# Shaping a minibinder against Exiguobacterium NifW

The target is the nitrogenase-stabilizing/protective protein NifW from Exiguobacterium, or possibly one domain of it: MDKSYFEGHEALIADVYRSFTRQFHALPTHRRTKRQLRNLAFSVIRQARPTYEERTVLYAYFAEFFRAVEEGQDEEIAFYKQIAQ

The starting binder has 93 residues: SAPSVEELERIFEEVKKVPDPQERVRAGKELFDLMFQSIDEAVRLVKELGSPAGREAIRRIKALGKRVVKAAGSSKHLAEFLLDGIDYLTASL

Computed backbone of the complex, before any changes:
Amino acid sequence: MDKSYFEGHEALIADVYRSFTRQFHALPTHRRTKRQLRNLAFSVIRQARPTYEERTVLYAYFAEFFRAVEEGQDEEIAFYKQIAQ
Amino acid sequence: SAPSVEELERIFEEVKKVPDPQERVRAGKELFDLMFQSIDEAVRLVKELGSPAGREAIRRIKALGKRVVKAAGSSKHLAEFLLDGIDYLTASL
Repeated sequence: MDKSYFEGHEALIADVYRSFTRQFHALPTHRRTKRQLRNLAFSVIRQARPTYEERTVLYAYFAEFFRAVEEGQDEEIAFYKQIAQ
Repeated sequence: SAPSVEELERIFEEVKKVPDPQERVRAGKELFDLMFQSIDEAVRLVKELGSPAGREAIRRIKALGKRVVKAAGSSKHLAEFLLDGIDYLTASL
């Protein structure tokens, strides 16, 4: 993914990521499956009522973040967390 | 207005012909953006009107999405995530 793709959207991503993290920590541990985390991301994005362009950016962000986590790519994980500050 | 399923299918055939891998990924993301537009309209028609055409469009767009995932190559992870997004949007129908 071209890292510049997220430029200009950092505030949006930060707001949605914060909501995702808050709701993730509210989940019981046994409900923290890969599918439930993806569904949580979709739900949080929908709650943000994004424009069409914003939704596309948010989907790409979470897709790449989840891929980086699944693959254990620590530098990429840090990059995506930095975007979401 | 949202593209027809036939337009989405034509765009997919054009995306497959793009020789440069980076341009092909960009074109694939644009195709998914358009598929989301058509899904949003179809879901609205089903929810508001009970539209059989809307249900058929959803079915055909999901089938197209599976074909896009199969063709995605190194972008398969992104394509699978986007297809999951379509499933999420249509889950209550």

The site is mostly helical. It offers an aromatic patch, formed by target Phe42, Tyr59, Phe62 and Phe66 together with Ala63, and charged groups that include target Arg38, Arg46, Arg55 and Arg67. At the start, binder helix 4 covers the patch, while helix 2 meets target Tyr52, Arg55, Thr56 and Tyr59.

Every verdict on binding is a prediction, with structures and outcomes alike computed rather than measured. Each design is made from, and compared with, the best one so far, called the reference. All mutations are in the binder.

## Design 1: Phe81 to Leu

Phe81 to Leu likely makes a far poorer binder than the reference, here the starting design. Phe81, on helix 4, sits among target Phe42, Tyr59, Phe62, Ala63 and Phe66. With leucine, no reliable bound arrangement emerges. Leucine is still hydrophobic, so the patch may need the size and flat face of a ring.

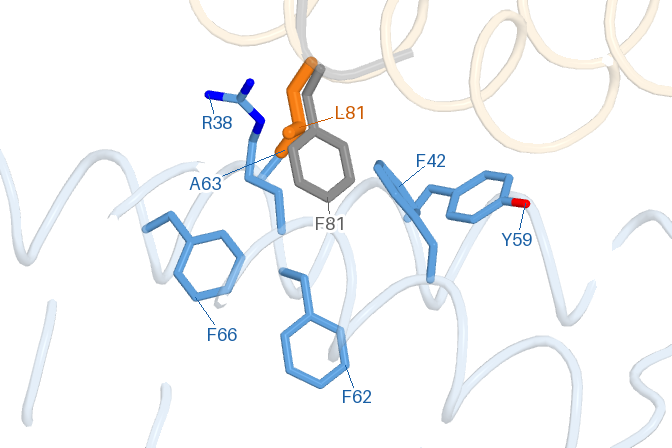
Phe81 to Leu, with the old side chain gray, the new one orange, and target residues including Phe42, Tyr59 and Phe66 blue. Here and below, any dashes link polar atoms that lie close in one sampled model; the discussion ignores those that don't recur across predictions.

## Design 2: Gln37 to Lys, Asp40 to Glu, Tyr88 to Met

For the variant with Gln37 to Lys, Asp40 to Glu and Tyr88 to Met, the predicted verdict is a severely impaired binder. In the reference, Gln37 rests against target Tyr52, Asp40 forms a salt bridge with target Arg55, and Tyr88 covers target Phe42 and Ser43. The variant cannot be placed with confidence, and the blame cannot be divided among its mutations.

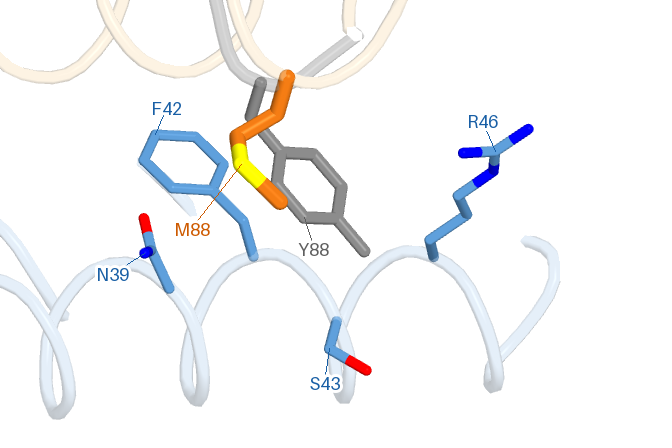
Tyr88 to Met, with target Asn39, Phe42, Ser43 and Arg46.

## Design 3: Leu82 to Arg, Gly85 to Val, Tyr88 to Phe

Relative to the reference, the design with Leu82 to Arg, Gly85 to Val and Tyr88 to Phe probably binds far worse. All lie on helix 4, where Leu82 meets target Tyr59 and Gly85 grazes target Phe42. The mutations add charge and bulk beside the aromatic patch and remove the hydroxyl of Tyr88. Any could matter, but the modelled complex is too uncertain to say which.

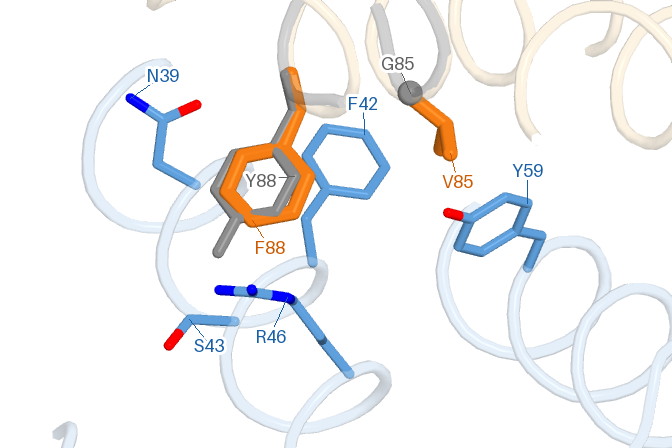
Tyr88 to Phe and Gly85 to Val, laid onto the earlier design's pose, with target Phe42, Ser43, Arg46 and Tyr59.

## Design 4: Leu34 to Tyr, Leu78 to Pro, Tyr88 to Phe

Together, Leu34 to Tyr, Leu78 to Pro and Tyr88 to Phe greatly weaken the predicted association. Leu34 has no lasting contact, whereas Leu78 lies against target Ala60 and Tyr88 against target Phe42 and Ser43. Again there is no trustworthy pose. Proline lacks the backbone NH that a helix uses for hydrogen bonding, so distortion of helix 4 is a plausible cause, though not an isolated one.

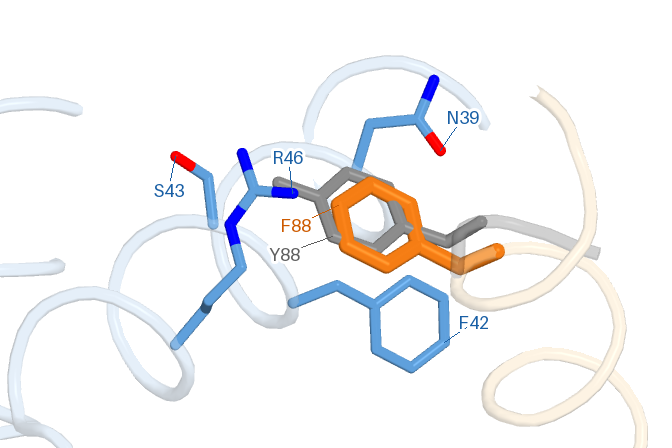
Tyr88 to Phe, with target Asn39, Phe42, Ser43 and Arg46.

## Design 5: Lys29 to Leu

When introduced into this binder, Lys29 to Leu greatly improves predicted binding. The lysine, on helix 2, only brushes target Met1 and Tyr5, while the leucine settles against target Thr56. Nearby, binder Gln22 gains a hydrogen bond to target Asp2, and binder Arg26 reaches target Tyr5.

Further along, the binder gives up the Asp33 hydrogen bond to target Thr56, the Gln37 contact with target Tyr52 and the Asp40 salt bridge. A nonpolar side chain is cheaper to bury than a charged one, which may let the early part of helix 2 lie closer to the target. This design becomes the reference.

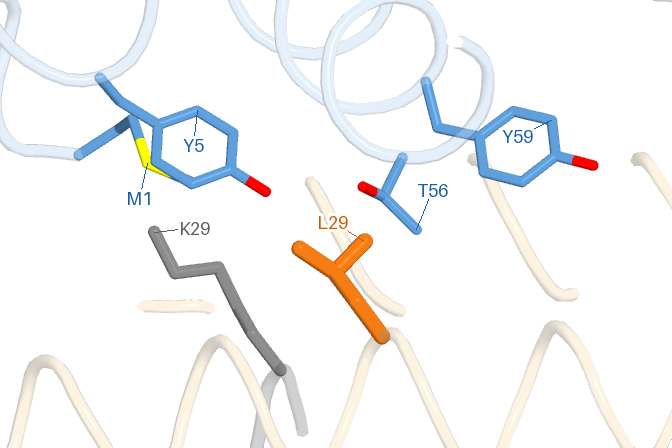
Lys29 to Leu, with target Met1, Tyr5, Thr56 and Tyr59.

## Design 6: Phe81 to Ile

Phe81 to Ile sharply weakens predicted binding. Isoleucine keeps most of the ring's neighbors, losing target Ala41, and binder Glu80 gains a salt bridge to target Arg38. However, the recently gained contacts of binder Gln22 and Arg26 disappear. Taken with the leucine result, this suggests that a smaller aliphatic side chain can touch the patch without filling it.

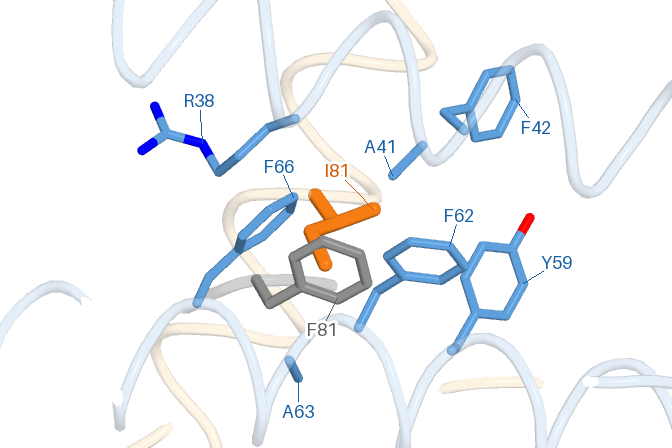
Phe81 to Ile, with target Ala41, Phe42, Tyr59, Phe62 and Phe66.

## Design 7: Asp84 to Glu

Asp84 to Glu likely leaves the binder on par with the reference. The aspartate, on helix 4, hardly reaches target Arg38 and Phe42. Glutamate, longer by a methylene, lies against that arginine, while binder Gln22 loses its hydrogen bond to target Asp2. These changes may offset each other, and the mutation is not kept here.

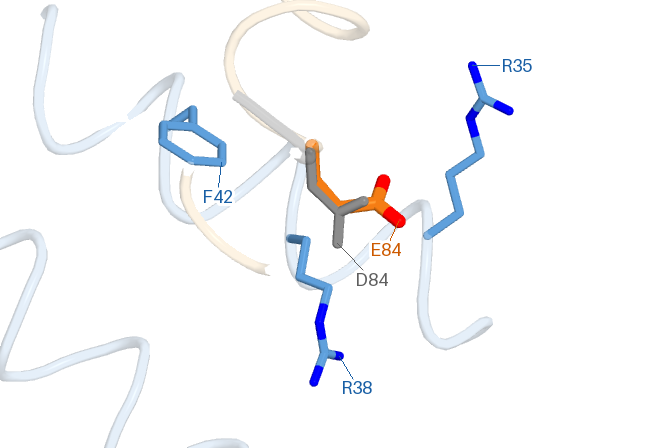
Asp84 to Glu, with target Arg35, Arg38 and Phe42.

## Design 8: Asp33 to Thr, Ile39 to Val, Asp84 to Glu

For Asp33 to Thr, Ile39 to Val and Asp84 to Glu combined, the predicted verdict is an improved binder. Asp33 touches target Tyr52 and pairs with target Arg55. Threonine gives up that salt bridge, fits against target Tyr52 and Glu53, and hydrogen bonds to target Thr56. Glu84 now meets target Phe42 and forms a salt bridge with target Arg38. Position 39 stays off the interface.

Binder Arg26 also gains a salt bridge to target Asp2 and a hydrogen bond to target Ser4. Since Glu84 alone makes little difference, the gain probably needs at least one of its companions. All three mutations join Leu29 in the new reference.

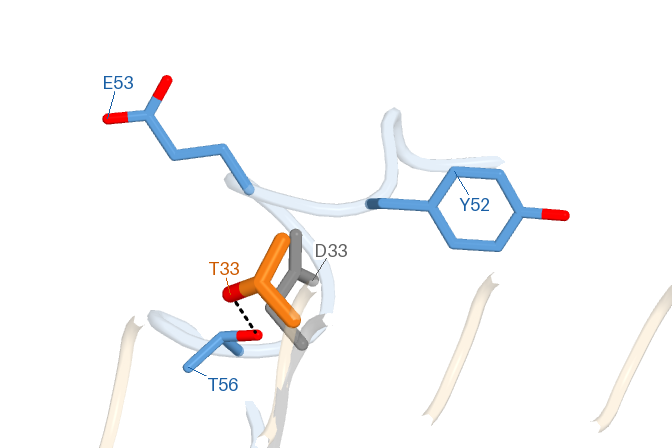
Asp33 to Thr, with the old binder laid onto the new pose, beside target Tyr52, Glu53 and Thr56.

## Design 9: Phe36 to Trp, Leu78 to Ile, Gly85 to Phe

Relative to the reference, the design with Phe36 to Trp, Leu78 to Ile and Gly85 to Phe probably binds far worse. Trp36 hydrogen bonds to target Thr56 but loses the old ring's contact with target Tyr59. Ile78 adds target Met1 and Ala63, and Phe85 spreads over target Phe42, Arg46, Arg55 and Tyr59. Meanwhile binder Tyr88 leaves target Ser43, and binder Leu89 leaves target Arg55. One reading is that a ring in place of glycine props helix 4 away from the target.

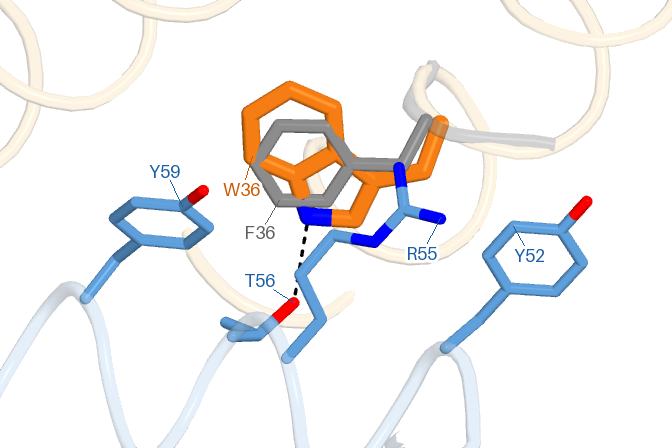
Phe36 to Trp, with target Tyr52, Arg55, Thr56 and Tyr59.

## Design 10: Leu82 to Tyr

Leu82 to Tyr does not appreciably alter the predicted association. Tyrosine keeps the contact with target Tyr59 and adds hydrogen bonds to the backbone of target Thr56 and Ala60. In exchange, binder Phe36 leaves target Thr56, binder Leu89 leaves target Arg55, and binder Lys47 approaches the like charge of target Arg46. The position seems to accept a ring without net benefit, so Leu82 stays.

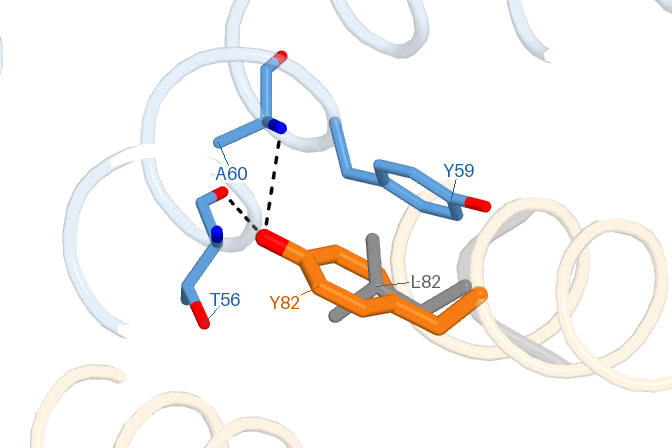
Leu82 to Tyr, with target Thr56, Tyr59 and Ala60.

## Design 11: Leu29 to Ser

When introduced into the reference, Leu29 to Ser severely impairs predicted binding. Leucine here nestles against target Tyr5 and Thr56, which serine scarcely reaches. Binder Phe36 and Leu89 lose the same contacts as in design 10, where that is tolerated. With both lysine and serine faring much worse than leucine, position 29 appears to need nonpolar bulk, beyond the mere absence of charge.

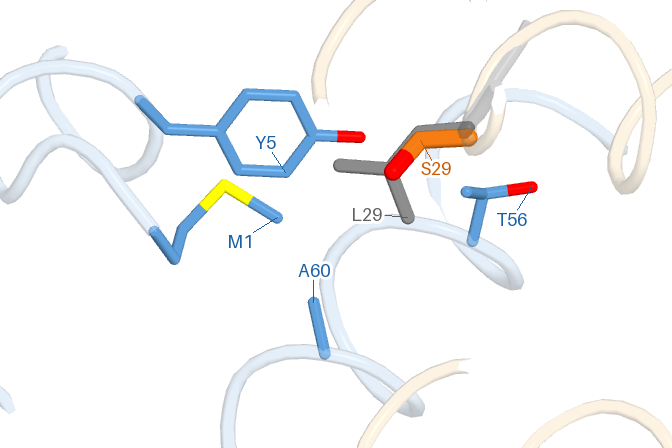
Leu29 to Ser, with target Met1, Tyr5, Thr56 and Ala60.

## Design 12: Leu78 to Phe, Leu82 to Gln, Leu89 to Val

Leu78 to Phe, Leu82 to Gln and Leu89 to Val together weaken predicted binding. Phe78 extends beyond target Ala60 to Met1, Ala63 and Glu64, Gln82 still meets target Tyr59, and the shorter Val89 falls away from target Arg55. On helix 2, Leu29 and Phe36 lose target Thr56, and Arg26 loses its bond to target Ser4. Changes on one helix may thus unseat the other.

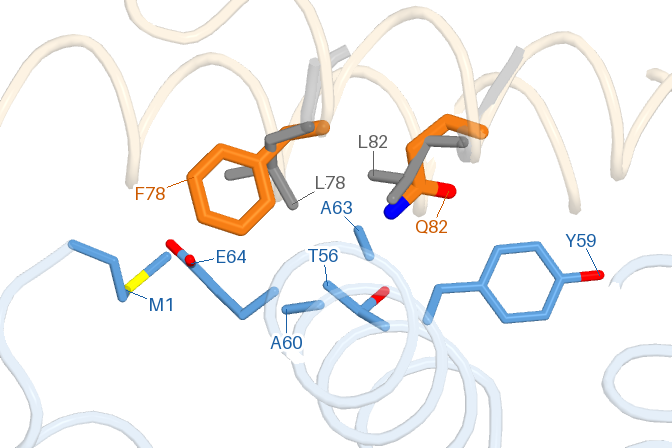
Leu78 to Phe and Leu82 to Gln, with target Met1, Tyr59, Ala60, Ala63 and Glu64.

## Design 13: Arg26 to Ser, Leu78 to Ala, Leu89 to Ala

Arg26 to Ser, Leu78 to Ala and Leu89 to Ala likely make a far poorer binder than the reference. Serine forfeits the arginine's hold on target Asp2, Ser4 and Tyr5. Ala78 loses target Ala60, Ala89 loses target Arg55, and binder His77 no longer hydrogen bonds to target Arg67. Each shortened side chain removes part of the interface, so their separate costs are unknown.

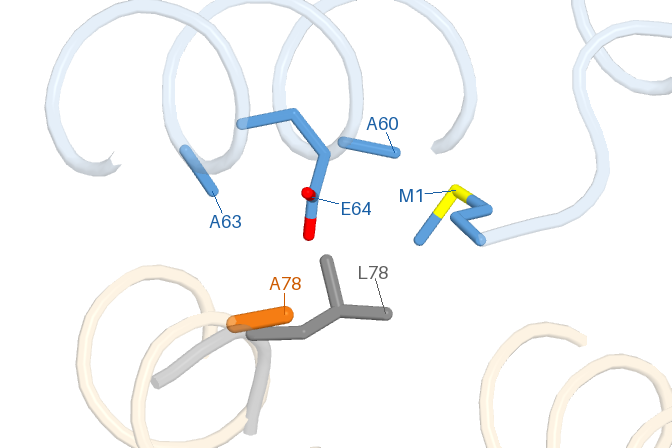
Leu78 to Ala, with target Met1, Ala60, Ala63 and Glu64.

## Design 14: Tyr88 to Gln

For Tyr88 to Gln, the predicted verdict is an equivalent binder. The tyrosine spans target Phe42, Ser43 and Arg46, of which glutamine keeps only Phe42. Among other shifts, binder Leu82 gains target Thr56, while Phe36 loses target Tyr52 and Asp40 its salt bridge. A ring at position 88 seems dispensable, but with no gain the reference stands.

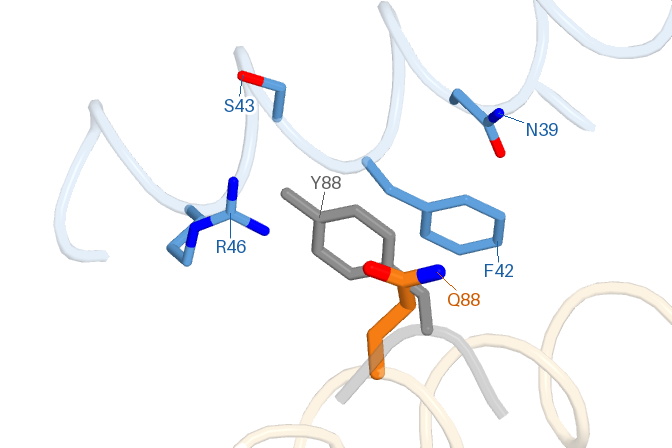
Tyr88 to Gln, with target Asn39, Phe42, Ser43 and Arg46.

## Design 15: Phe36 to Trp, His77 to Asn, Gly85 to Leu

Relative to the reference, the design with Phe36 to Trp, His77 to Asn and Gly85 to Leu probably binds far worse. His77, on helix 4, hydrogen bonds to target Glu64 and Arg67, and asparagine keeps neither bond. Trp36 loses target Tyr52, Leu85 presses on target Tyr59, and binder Leu89 slips off target Arg55. Lost polar bonds and crowding could both contribute.

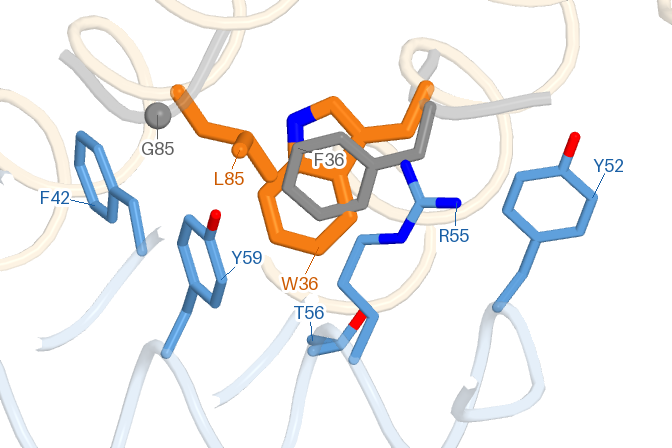
Phe36 to Trp and Gly85 to Leu, with target Phe42, Tyr52, Arg55, Thr56 and Tyr59.

## Design 16: Leu78 to Met, Gly85 to Tyr, Tyr88 to His

Leu78 to Met, Gly85 to Tyr and Tyr88 to His greatly weaken the modelled association. Met78 adds target Met1, Ala63 and Glu64, and Tyr85 hydrogen bonds to target Arg55 and Tyr59, while His88 retains only target Phe42. New contacts evidently need not mean a better fit. Every design that enlarges Gly85 fares much worse, suggesting limited room there, although other mutations always accompany it.

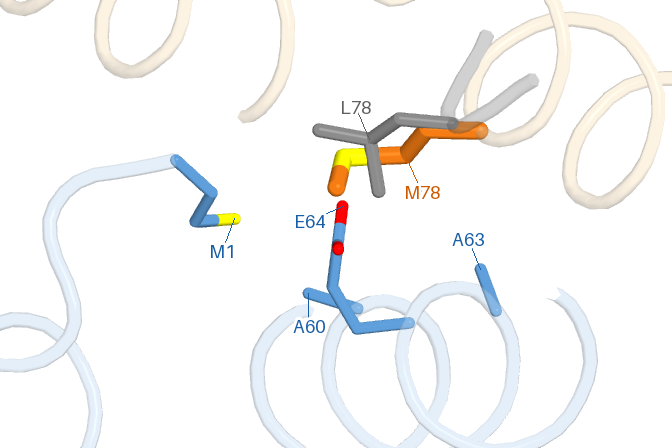
Leu78 to Met, with target Met1, Ala60, Ala63 and Glu64.

## Design 17: Asp40 to Glu

When introduced alone, Asp40 to Glu severely impairs predicted binding. Glutamate preserves the salt bridge to target Arg55 but loses the aspartate's hydrogen bond and close fit with target Tyr52. Binder Phe36 also loses target Tyr52 and Thr56, and binder Leu89 loses target Arg55. The charge is unchanged, so the extra length probably upsets the local geometry. It may also contribute to the outcome of design 2.

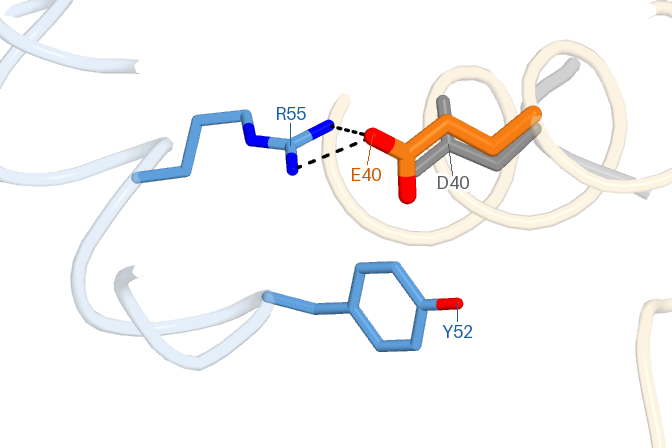
Asp40 to Glu, with target Tyr52 and Arg55.

## Design 18: Gln37 to His

Gln37 to His has essentially no effect on predicted binding. Both side chains lean on target Tyr52 from helix 2, and no other contacts change. Either polar group seems to serve, and the reference keeps Gln37.

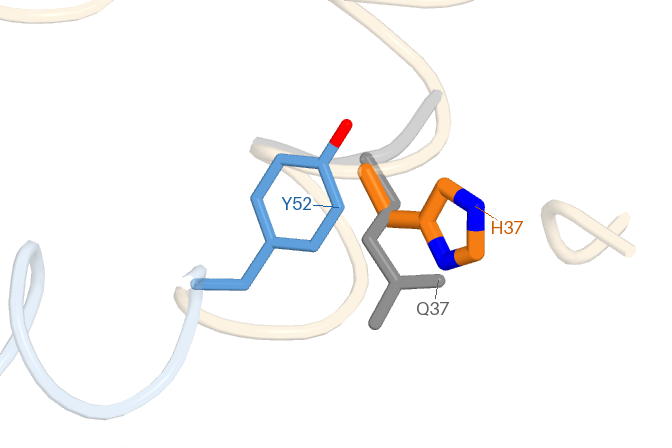
Gln37 to His, with target Tyr52.

## The resulting binder

The best overall is design 8, carrying Lys29 to Leu, Asp33 to Thr, Ile39 to Val and Asp84 to Glu. It is predicted to bind far better than the start, and its interface is modelled with confidence.

Its sequence is: SAPSVEELERIFEEVKKVPDPQERVRAGLELFTLMFQSVDEAVRLVKELGSPAGREAIRRIKALGKRVVKAAGSSKHLAEFLLEGIDYLTASL

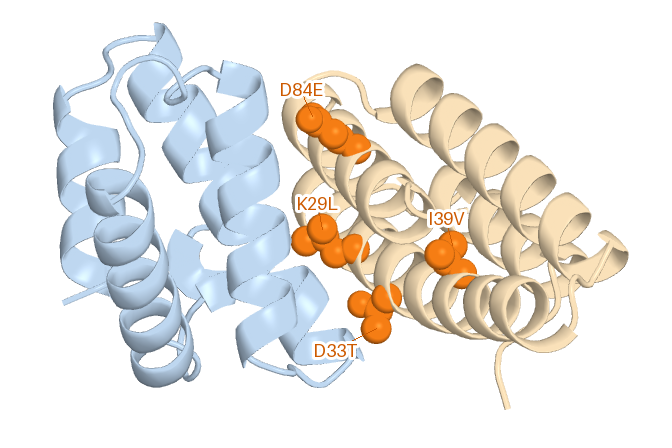
The whole final complex, with the target pale blue, the binder pale orange, and side chains that differ from the start as orange spheres.

## What this target wants from a binder

Single mutations give the clearest lessons. The predictions favor the ring of binder Phe81 in the target's aromatic patch, the nonpolar bulk of Leu29 against target Tyr5 and Thr56, and the short acid Asp40 beside target Tyr52 and Arg55.

Combined mutations give less direct support for Arg26 near target Asp2, Thr33 bonded to target Thr56, His77 by target Glu64 and Arg67, and Glu84 paired with target Arg38. Binder Phe36, Leu78 and Leu89 supply the surrounding nonpolar contact. There is latitude for His at binder position 37, Tyr at 82 and Gln at 88, each taken alone.

The predictions disfavor Leu or Ile at 81, Lys or Ser at 29, and Glu at 40. More tentatively, they argue against proline in helix 4, tryptophan at 36 and a bulky replacement for Gly85. Overall, they favor side chains that fit while keeping both helices seated, over larger ones that simply touch more of the target.